Designing a minibinder against a YhcH/YjgK/YiaL family protein

The surface that the binder covers is a patch of beta strands and neighboring loops on a YhcH/YjgK/YiaL family protein from Bacillales. Our binder is a helical protein of 85 residues.

Target sequence: MIYDKITNLDRYAFANPRLMEAVQDIQSNLREMTFATTSFTKNQITFTTSPKEEKRFEAHKKYIDIHLVLEGREYVEVSNTDCLTNLTEYDSQSDIHFGDVASEHKFTGYLENGYFLICFPEDTHLVGAHEHREVEVTKIVYKIAF

Starting binder: GKIPPEFLADQARQLQNNPEFRKQFFEQARKAIAKVEAKGGRMSPEERRAVKDFQELQKIYDAGATEYSPEQLDAMVEIIELMAQ

Folding the sequences together gives this model.
Amino acid sequence: MIYDKITNLDRYAFANPRLMEAVQDIQSNLREMTFATTSFTKNQITFTTSPKEEKRFEAHKKYIDIHLVLEGREYVEVSNTDCLTNLTEYDSQSDIHFGDVASEHKFTGYLENGYFLICFPEDTHLVGAHEHREVEVTKIVYKIAF
Amino acid sequence: GKIPPEFLADQARQLQNNPEFRKQFFEQARKAIAKVEAKGGRMSPEERRAVKDFQELQKIYDAGATEYSPEQLDAMVEIIELMAQ
């Protein structure tokens, strides 16, 4: 996983050219709608956060995710898929399945405006949560062909 | 390669559920379709279909539609695919 300030993106040189196209879109067009291509898709979503206790870890097999909060903030947890237990059946149409991470081997914090979170397929993550009070979040999610 | 089906499914949900995304689709697609129309007799059959479909979709959008049929969403997605070429 990679967590950093958006202003530091120019320091990253990824070998995957489709990931670099998404990085360029973040740097030039973050708040604009971008239509899907062979390299990536970009979605803006607005939602109200749920208690972290009601959320499960999600994992993907096909695509890299980039999460960027525009408004509000969300509590996030990231671990490795090696730590997943009680996995649901993989939904290939949505590229998703869910599980639990009982291990303390995880990174936790808040994702807010000005930062990005890159999750590769091995980076299982719990997102869309809060610890104390619900908040309305507007975020951008990129999915990148791996 | 081709745009992954999962990416197109995400875009279809945005078109149905996100008014700002839908607005930007019609704005950008209009520009792309105008370039295609400038080809005149050199348009491919796929391009001619996209032009015709866009004209119908634009009428529905201008009428204030907020719900789109699966067939209408498919036509919009096909225009997104054309714009990606």

At the outset, the binder's first helix lies across target T41, N43, Y63 and K143, while its second and fourth helices gather around target F35, in a loop. We compare each mutant with the incumbent, the best design so far. All structures and binding effects here come from a prediction model, so they are presumably sensible guesses, but none is a measurement.

1. I3F+E6A gives a large predicted loss. In the incumbent, binder I3 rests on target loop residues A36, T37 and T38, while binder E6 forms a salt bridge with target K62 and a hydrogen bond to Y63. The mutant cannot be placed reliably, and we cannot tell whether the added bulk or the lost polar group is responsible.

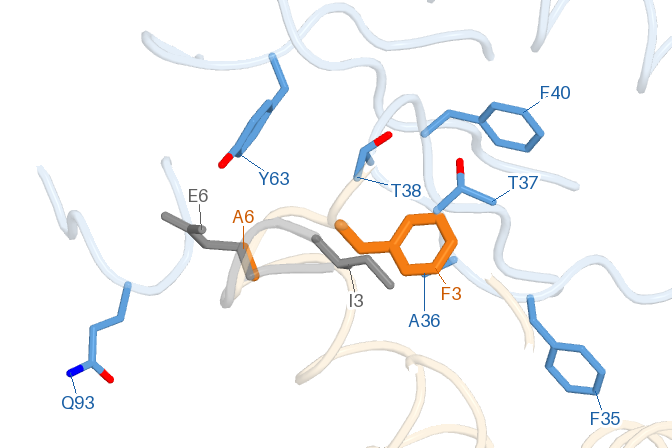
I3F+E6A laid onto the earlier design's pose near target A36, T37, T38 and Y63, with old side chains gray, new ones orange and target residues blue. The close-ups each come from a single predicted structure, whose polar contacts are dashed; only those that persist from model to model count as bonds in the text.

2. G1T+E6S is predicted to be harmless, with no real change, and the incumbent stays. The binder's first residue only grazes target T38 either way. Serine gives up the glutamate's bonds to target K62 and Y63, and binder E20 now touches target M33. That salt bridge appears dispensable, at least in this combination.

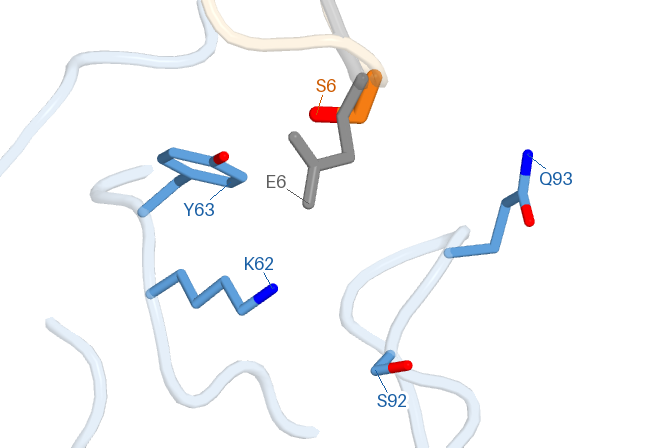
E6S beside target K62, Y63 and Q93.

3. N18Y+E20N brings a large predicted gain and becomes the incumbent. Binder loop residue 18, which hardly reached the target, now lays a ring against target I45. At the start of the second helix, binder E20 had no lasting contact, but asparagine hydrogen-bonds to the backbone of target Q44 and T46 and sits against I45 and T46. An amide can both donate and accept hydrogen bonds, which suits exposed strand backbone. Other contacts shift too, and this pair alone cannot divide the credit.

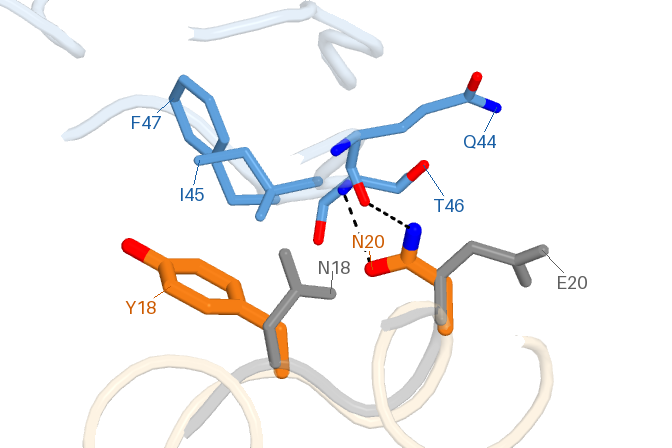
N18Y+E20N by target Q44, I45, T46 and F47, with the old binder laid onto the new pose.

4. A9S+Q11V is computed to be strongly unfavorable. In the binder's first helix, position 9 merely brushes target Q93 before and after. Binder Q11, however, hydrogen-bonds to the backbone of target F35 and to N43, and fits against F35, A36 and T41. The short, nonpolar valine scarcely reaches any of them, making it the likelier culprit.

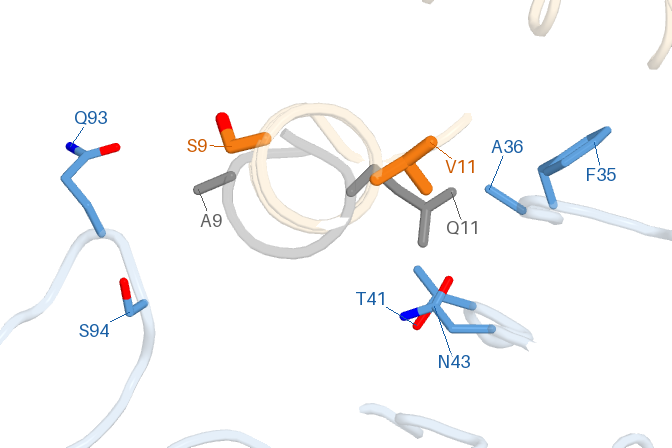
A9S+Q11V with target F35, A36, T41, N43 and Q93.

5. E6H is predicted to destabilize the complex. In this incumbent, binder E6 only skims target K62 and Q93. The histidine lies against target K62 and Y63, and its backbone hydrogen-bonds to Y63. Meanwhile binder Q11 loses its bond to the target F35 backbone and its contact with A36, which may outweigh what is added.

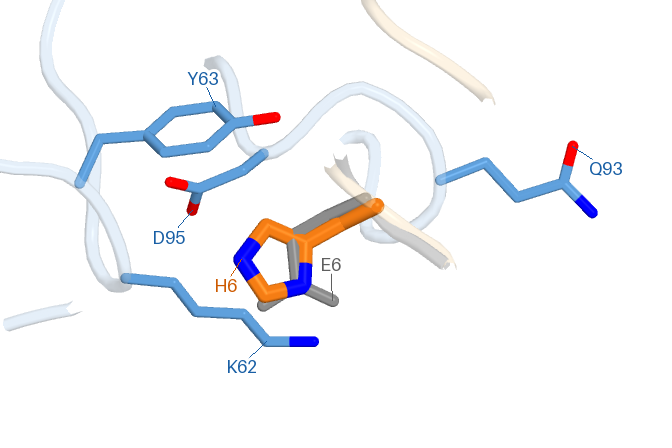
E6H near target K62, Y63, Q93 and D95.

6. With Q14E+F21Y, the predicted loss is large. Binder Q14, in the first helix, and F21, in the second, both lean on target N43, and F21 also meets target F35. The mutant puts a charge and a hydroxyl into this shared space and has no dependable binding pose, so neither substitution can be singled out.

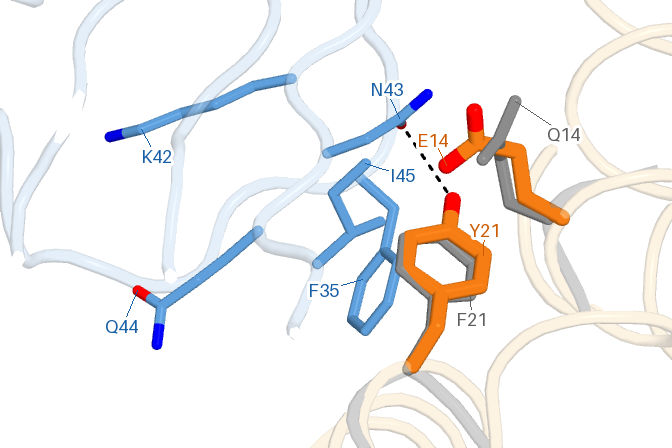
Q14E+F21Y around target F35, N43 and Q44.

7. Q11I is predicted to be very harmful, and the model no longer settles on a placement. Isoleucine cannot make the glutamine's hydrogen bonds to target F35 and N43. This substitution comes alone, so it strengthens the case that binder position 11 needs a polar tip.

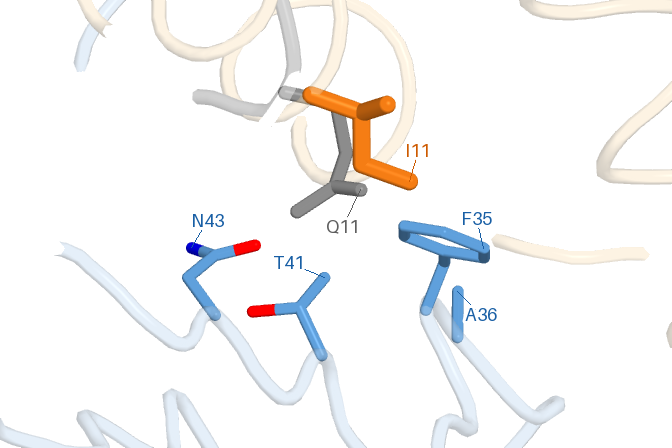
Q11I among target F35, A36, T41 and N43.

8. E6H+Q11W is computed to be highly unfavorable, again without a trustworthy pose. Histidine replaces a glutamate that has little contact, and a bulky ring replaces the amide linking target F35 and N43. E6H alone has a smaller predicted cost, so the tryptophan probably adds to the damage.

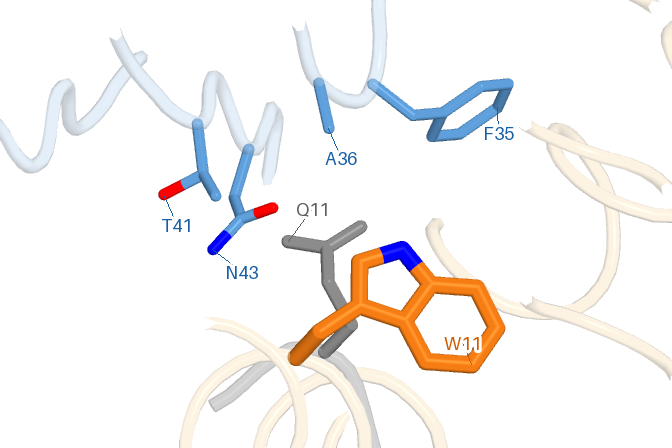
Q11W with target F35, A36, T41 and N43.

9. I3V+Y18F gives a predicted loss. The shorter valine keeps target A36 but lets go of T37, and binder Q11 also loses A36. Phenylalanine at binder position 18 keeps target I45 and adds F47. The cost could lie in the trimmed loop contact or in the missing hydroxyl.

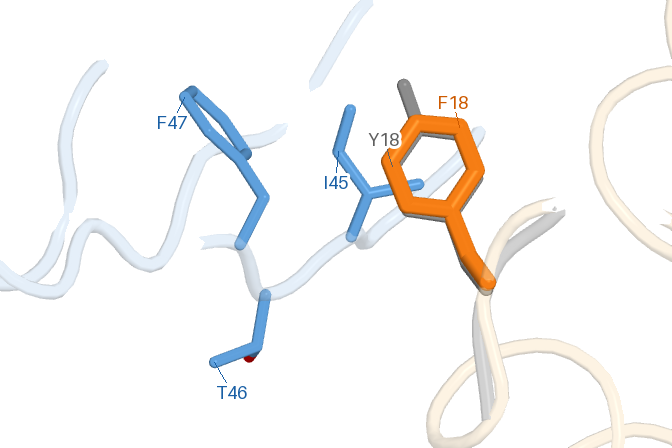
Y18F next to target I45, T46 and F47.

10. R13W is predicted to destabilize the complex severely. From the first helix, binder R13 reaches out to hydrogen-bond with target S94. Tryptophan finds no stable partner, and binder Q11 slips off target A36. A long, flexible polar side chain seems to suit this edge better than a rigid ring.

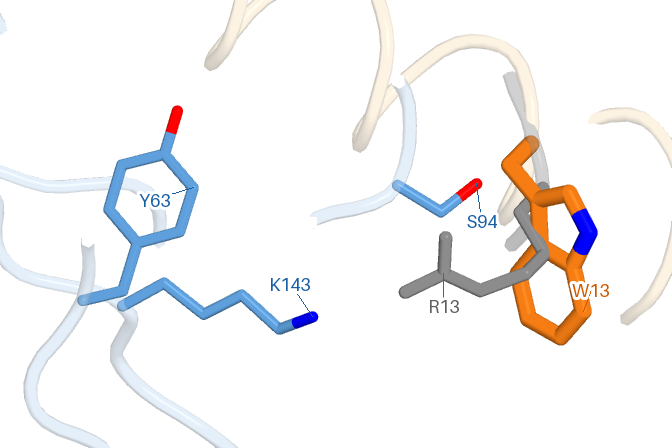
R13W near target Y63, S94 and K143.

11. For N20T+M83A we see a large predicted loss, and the binder's position becomes uncertain. Threonine is shorter than the asparagine that bonds to the backbone of target Q44 and T46. In the fourth helix, alanine removes the methionine that covers target F35. Either change could be enough.

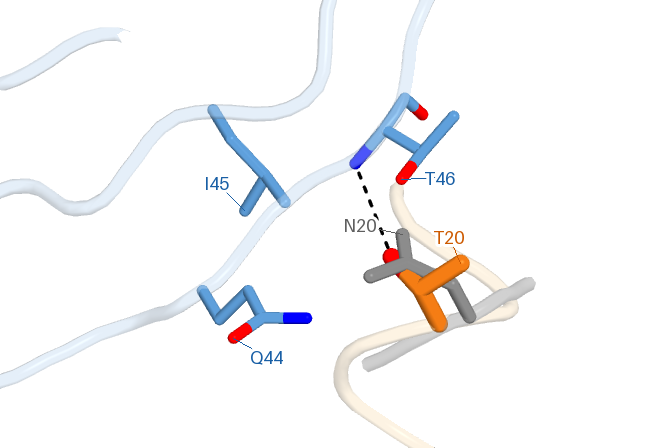
N20T beside target Q44, I45 and T46.

12. N20E is computed to be strongly unfavorable. This restores the binder's original glutamate while keeping Y18, and the contacts of position 20 with target Q44, I45 and T46 vanish. Binder Q11 also loses its bond to target F35, and binder Q28 leaves target M33. A carboxylate cannot donate hydrogen bonds to backbone carbonyls, which may explain why the amide matters so much.

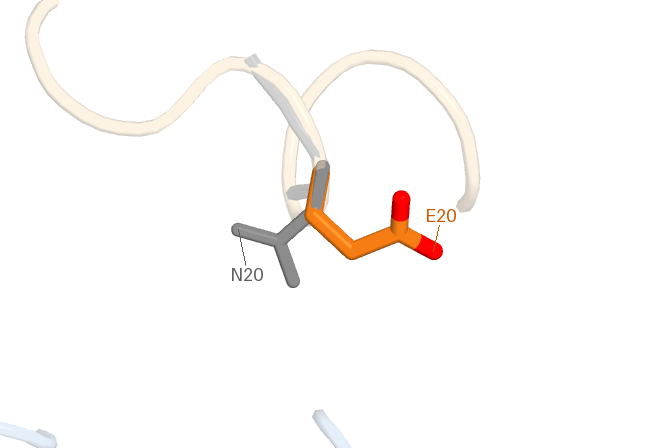
N20E, with the old binder laid onto the new pose and no target residue close enough to draw.

13. F7L is predicted to stabilize the complex, and it is carried forward. In the first helix, binder F7 spreads over target S39, F40, T41, K143, I144 and A145. Leucine keeps K143 and I144 and picks up Y63. Elsewhere, binder I3 and Q11 leave target A36, and binder D10 loses a hydrogen bond to target N43. The thinner set of contacts does not explain the result, though the smaller side chain may seat more comfortably.

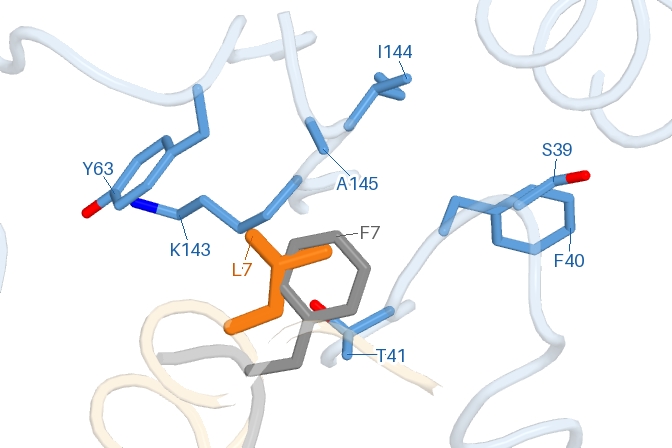
F7L among target F40, T41, Y63, K143, I144 and A145.

14. F21Y, this time alone, is predicted to be harmful. The ring still rests on target F35 and N43, and the tyrosine adds a hydrogen bond to N43. But binder Q11 loses its own bond to that residue, so the new partner may simply displace a better one.

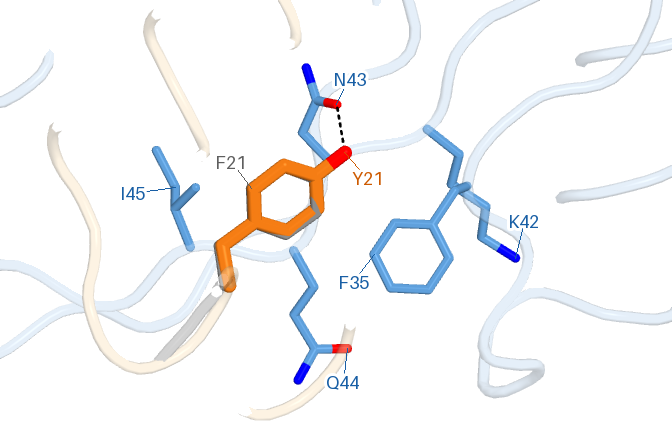
F21Y by target F35, N43 and Q44.

15. F21W produces a large predicted loss. The bigger ring extends to target M33 and Q44 and hydrogen-bonds to N43, while several binder neighbors find new contacts. However, binder Y18, N20 and I80 lose target F47, T46 and F35, respectively. The extra bulk plausibly pushes the surrounding interface out of place.

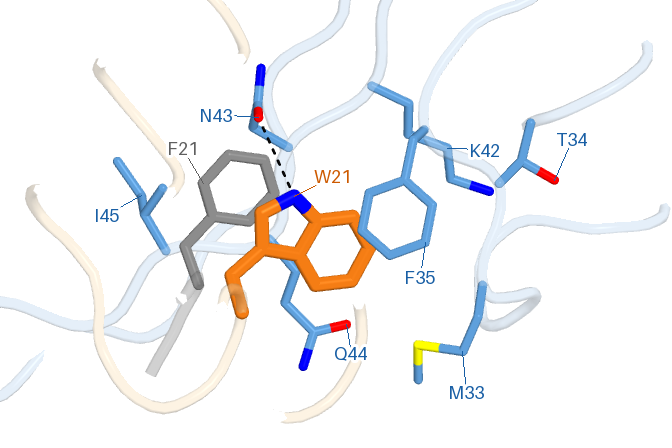
F21W with target M33, F35, N43 and Q44.

16. Q11F is computed to be very unfavorable. The ring lies on target F35 and binder I3 regains target A36, but the glutamine's two hydrogen bonds and its contact with target T41 are gone. As with the other replacements here, hydrophobic surface apparently cannot stand in for the amide.

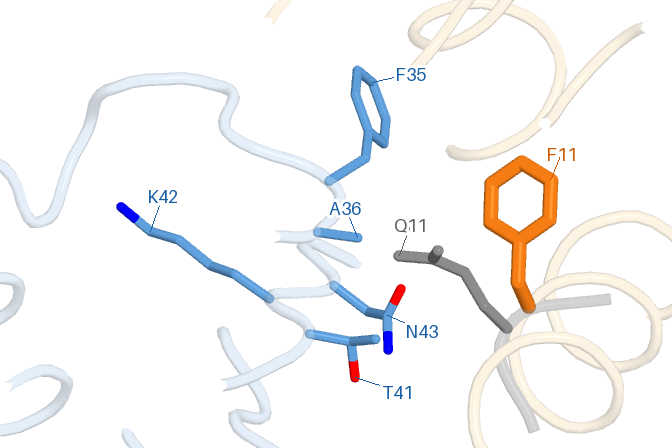
Q11F against target F35, with T41 and N43 nearby.

17. N20M+F21N is predicted to destabilize the complex greatly. Methionine makes none of the bonds from binder N20 to the target backbone, and hardly reaches Q44 or T46. Asparagine at binder position 21 hydrogen-bonds to target N43 but gives up the ring's packing on F35, and binder Y18 loses target F47. Both substitutions may contribute, and a few new contacts elsewhere do not compensate.

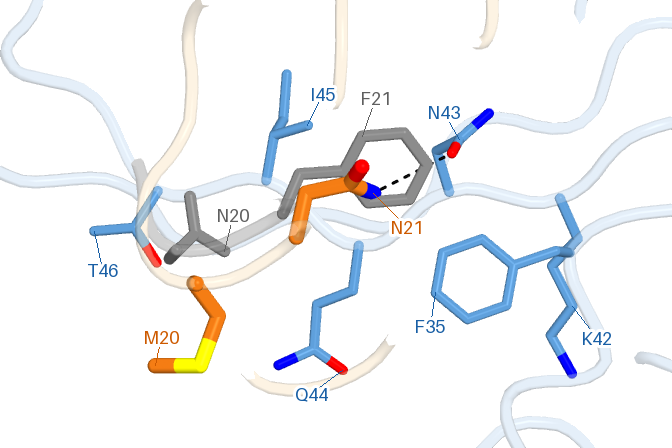
N20M+F21N along target F35, N43, Q44 and T46.

18. L7I carries a large predicted loss, with no convincing pose. Binder L7 nestles against target Y63, K143 and I144. Isoleucine is the same size but branches next to the backbone, unlike leucine or phenylalanine, so it may fit this spot or the helix poorly.

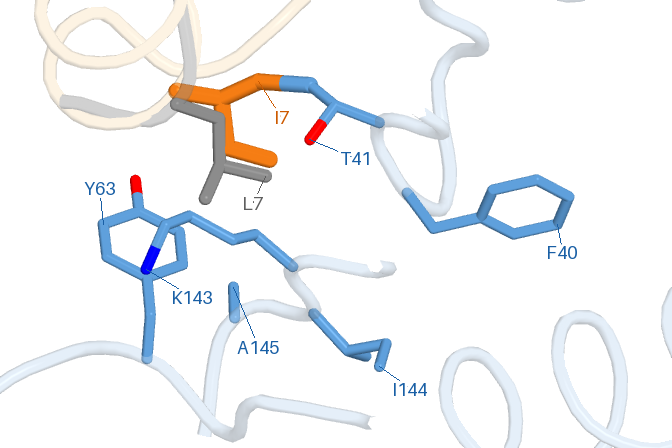
L7I near target Y63, K143 and I144.

19. E6H is now predicted to be helpful, and it becomes the incumbent. Binder E6 only rests on target K62, whereas histidine also hydrogen-bonds to the K62 backbone and reaches D95. Binder L7 gains target A145 and binder F21 gains target I45, although binder R13 comes near the like-charged target K143. The background differs from that of mutant 5 only by F7L, so the leucine presumably lets the histidine settle without costing Q11 its backbone bond.

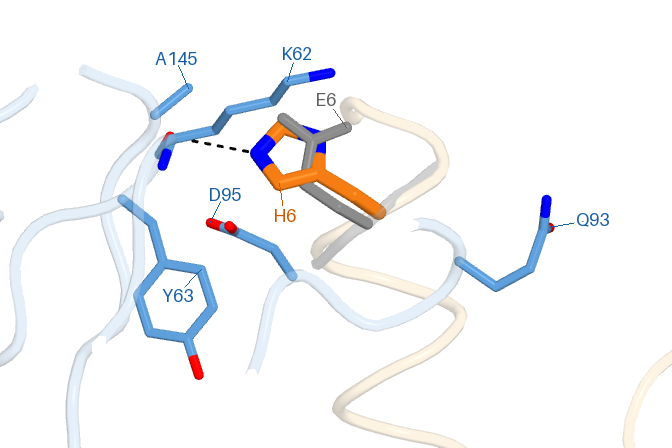
E6H with target K62, Y63, D95 and A145.

The best design overall carries E6H+F7L+N18Y+E20N. It is a large predicted gain over the start, and its interface is modelled with confidence.

Final binder: GKIPPHLLADQARQLQNYPNFRKQFFEQARKAIAKVEAKGGRMSPEERRAVKDFQELQKIYDAGATEYSPEQLDAMVEIIELMAQ

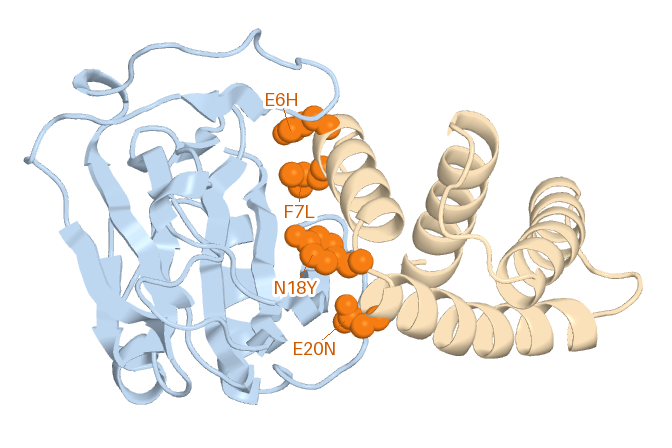
The whole final complex, with the target pale blue, the binder pale orange and the side chains that differ from the start as orange spheres.

So what does this target want? The predictions favor two amides on the binder: Q11, bridging the target F35 backbone and N43, and N20, bonding to the backbone of target Q44 and T46. Around them they favor well-fitted hydrophobic side chains. Leucine at binder position 7 meets target Y63, K143, I144 and A145, and phenylalanine at 21 meets target F35, N43 and I45. Binder Y18 covers target I45 and F47, though its contribution is never isolated. Binder F25, I80 and M83 also surround target F35, and binder D10 pairs with target K143, but none is tested alone. Histidine at 6 is favored with leucine at 7, and disfavored with phenylalanine there.

The predictions argue against hydrophobic replacements at binder position 11, glutamate at 20, isoleucine at 7, tryptophan at 13, and larger or more polar rings at 21. On this surface, an added contact is often a poor trade when it disturbs those already in place.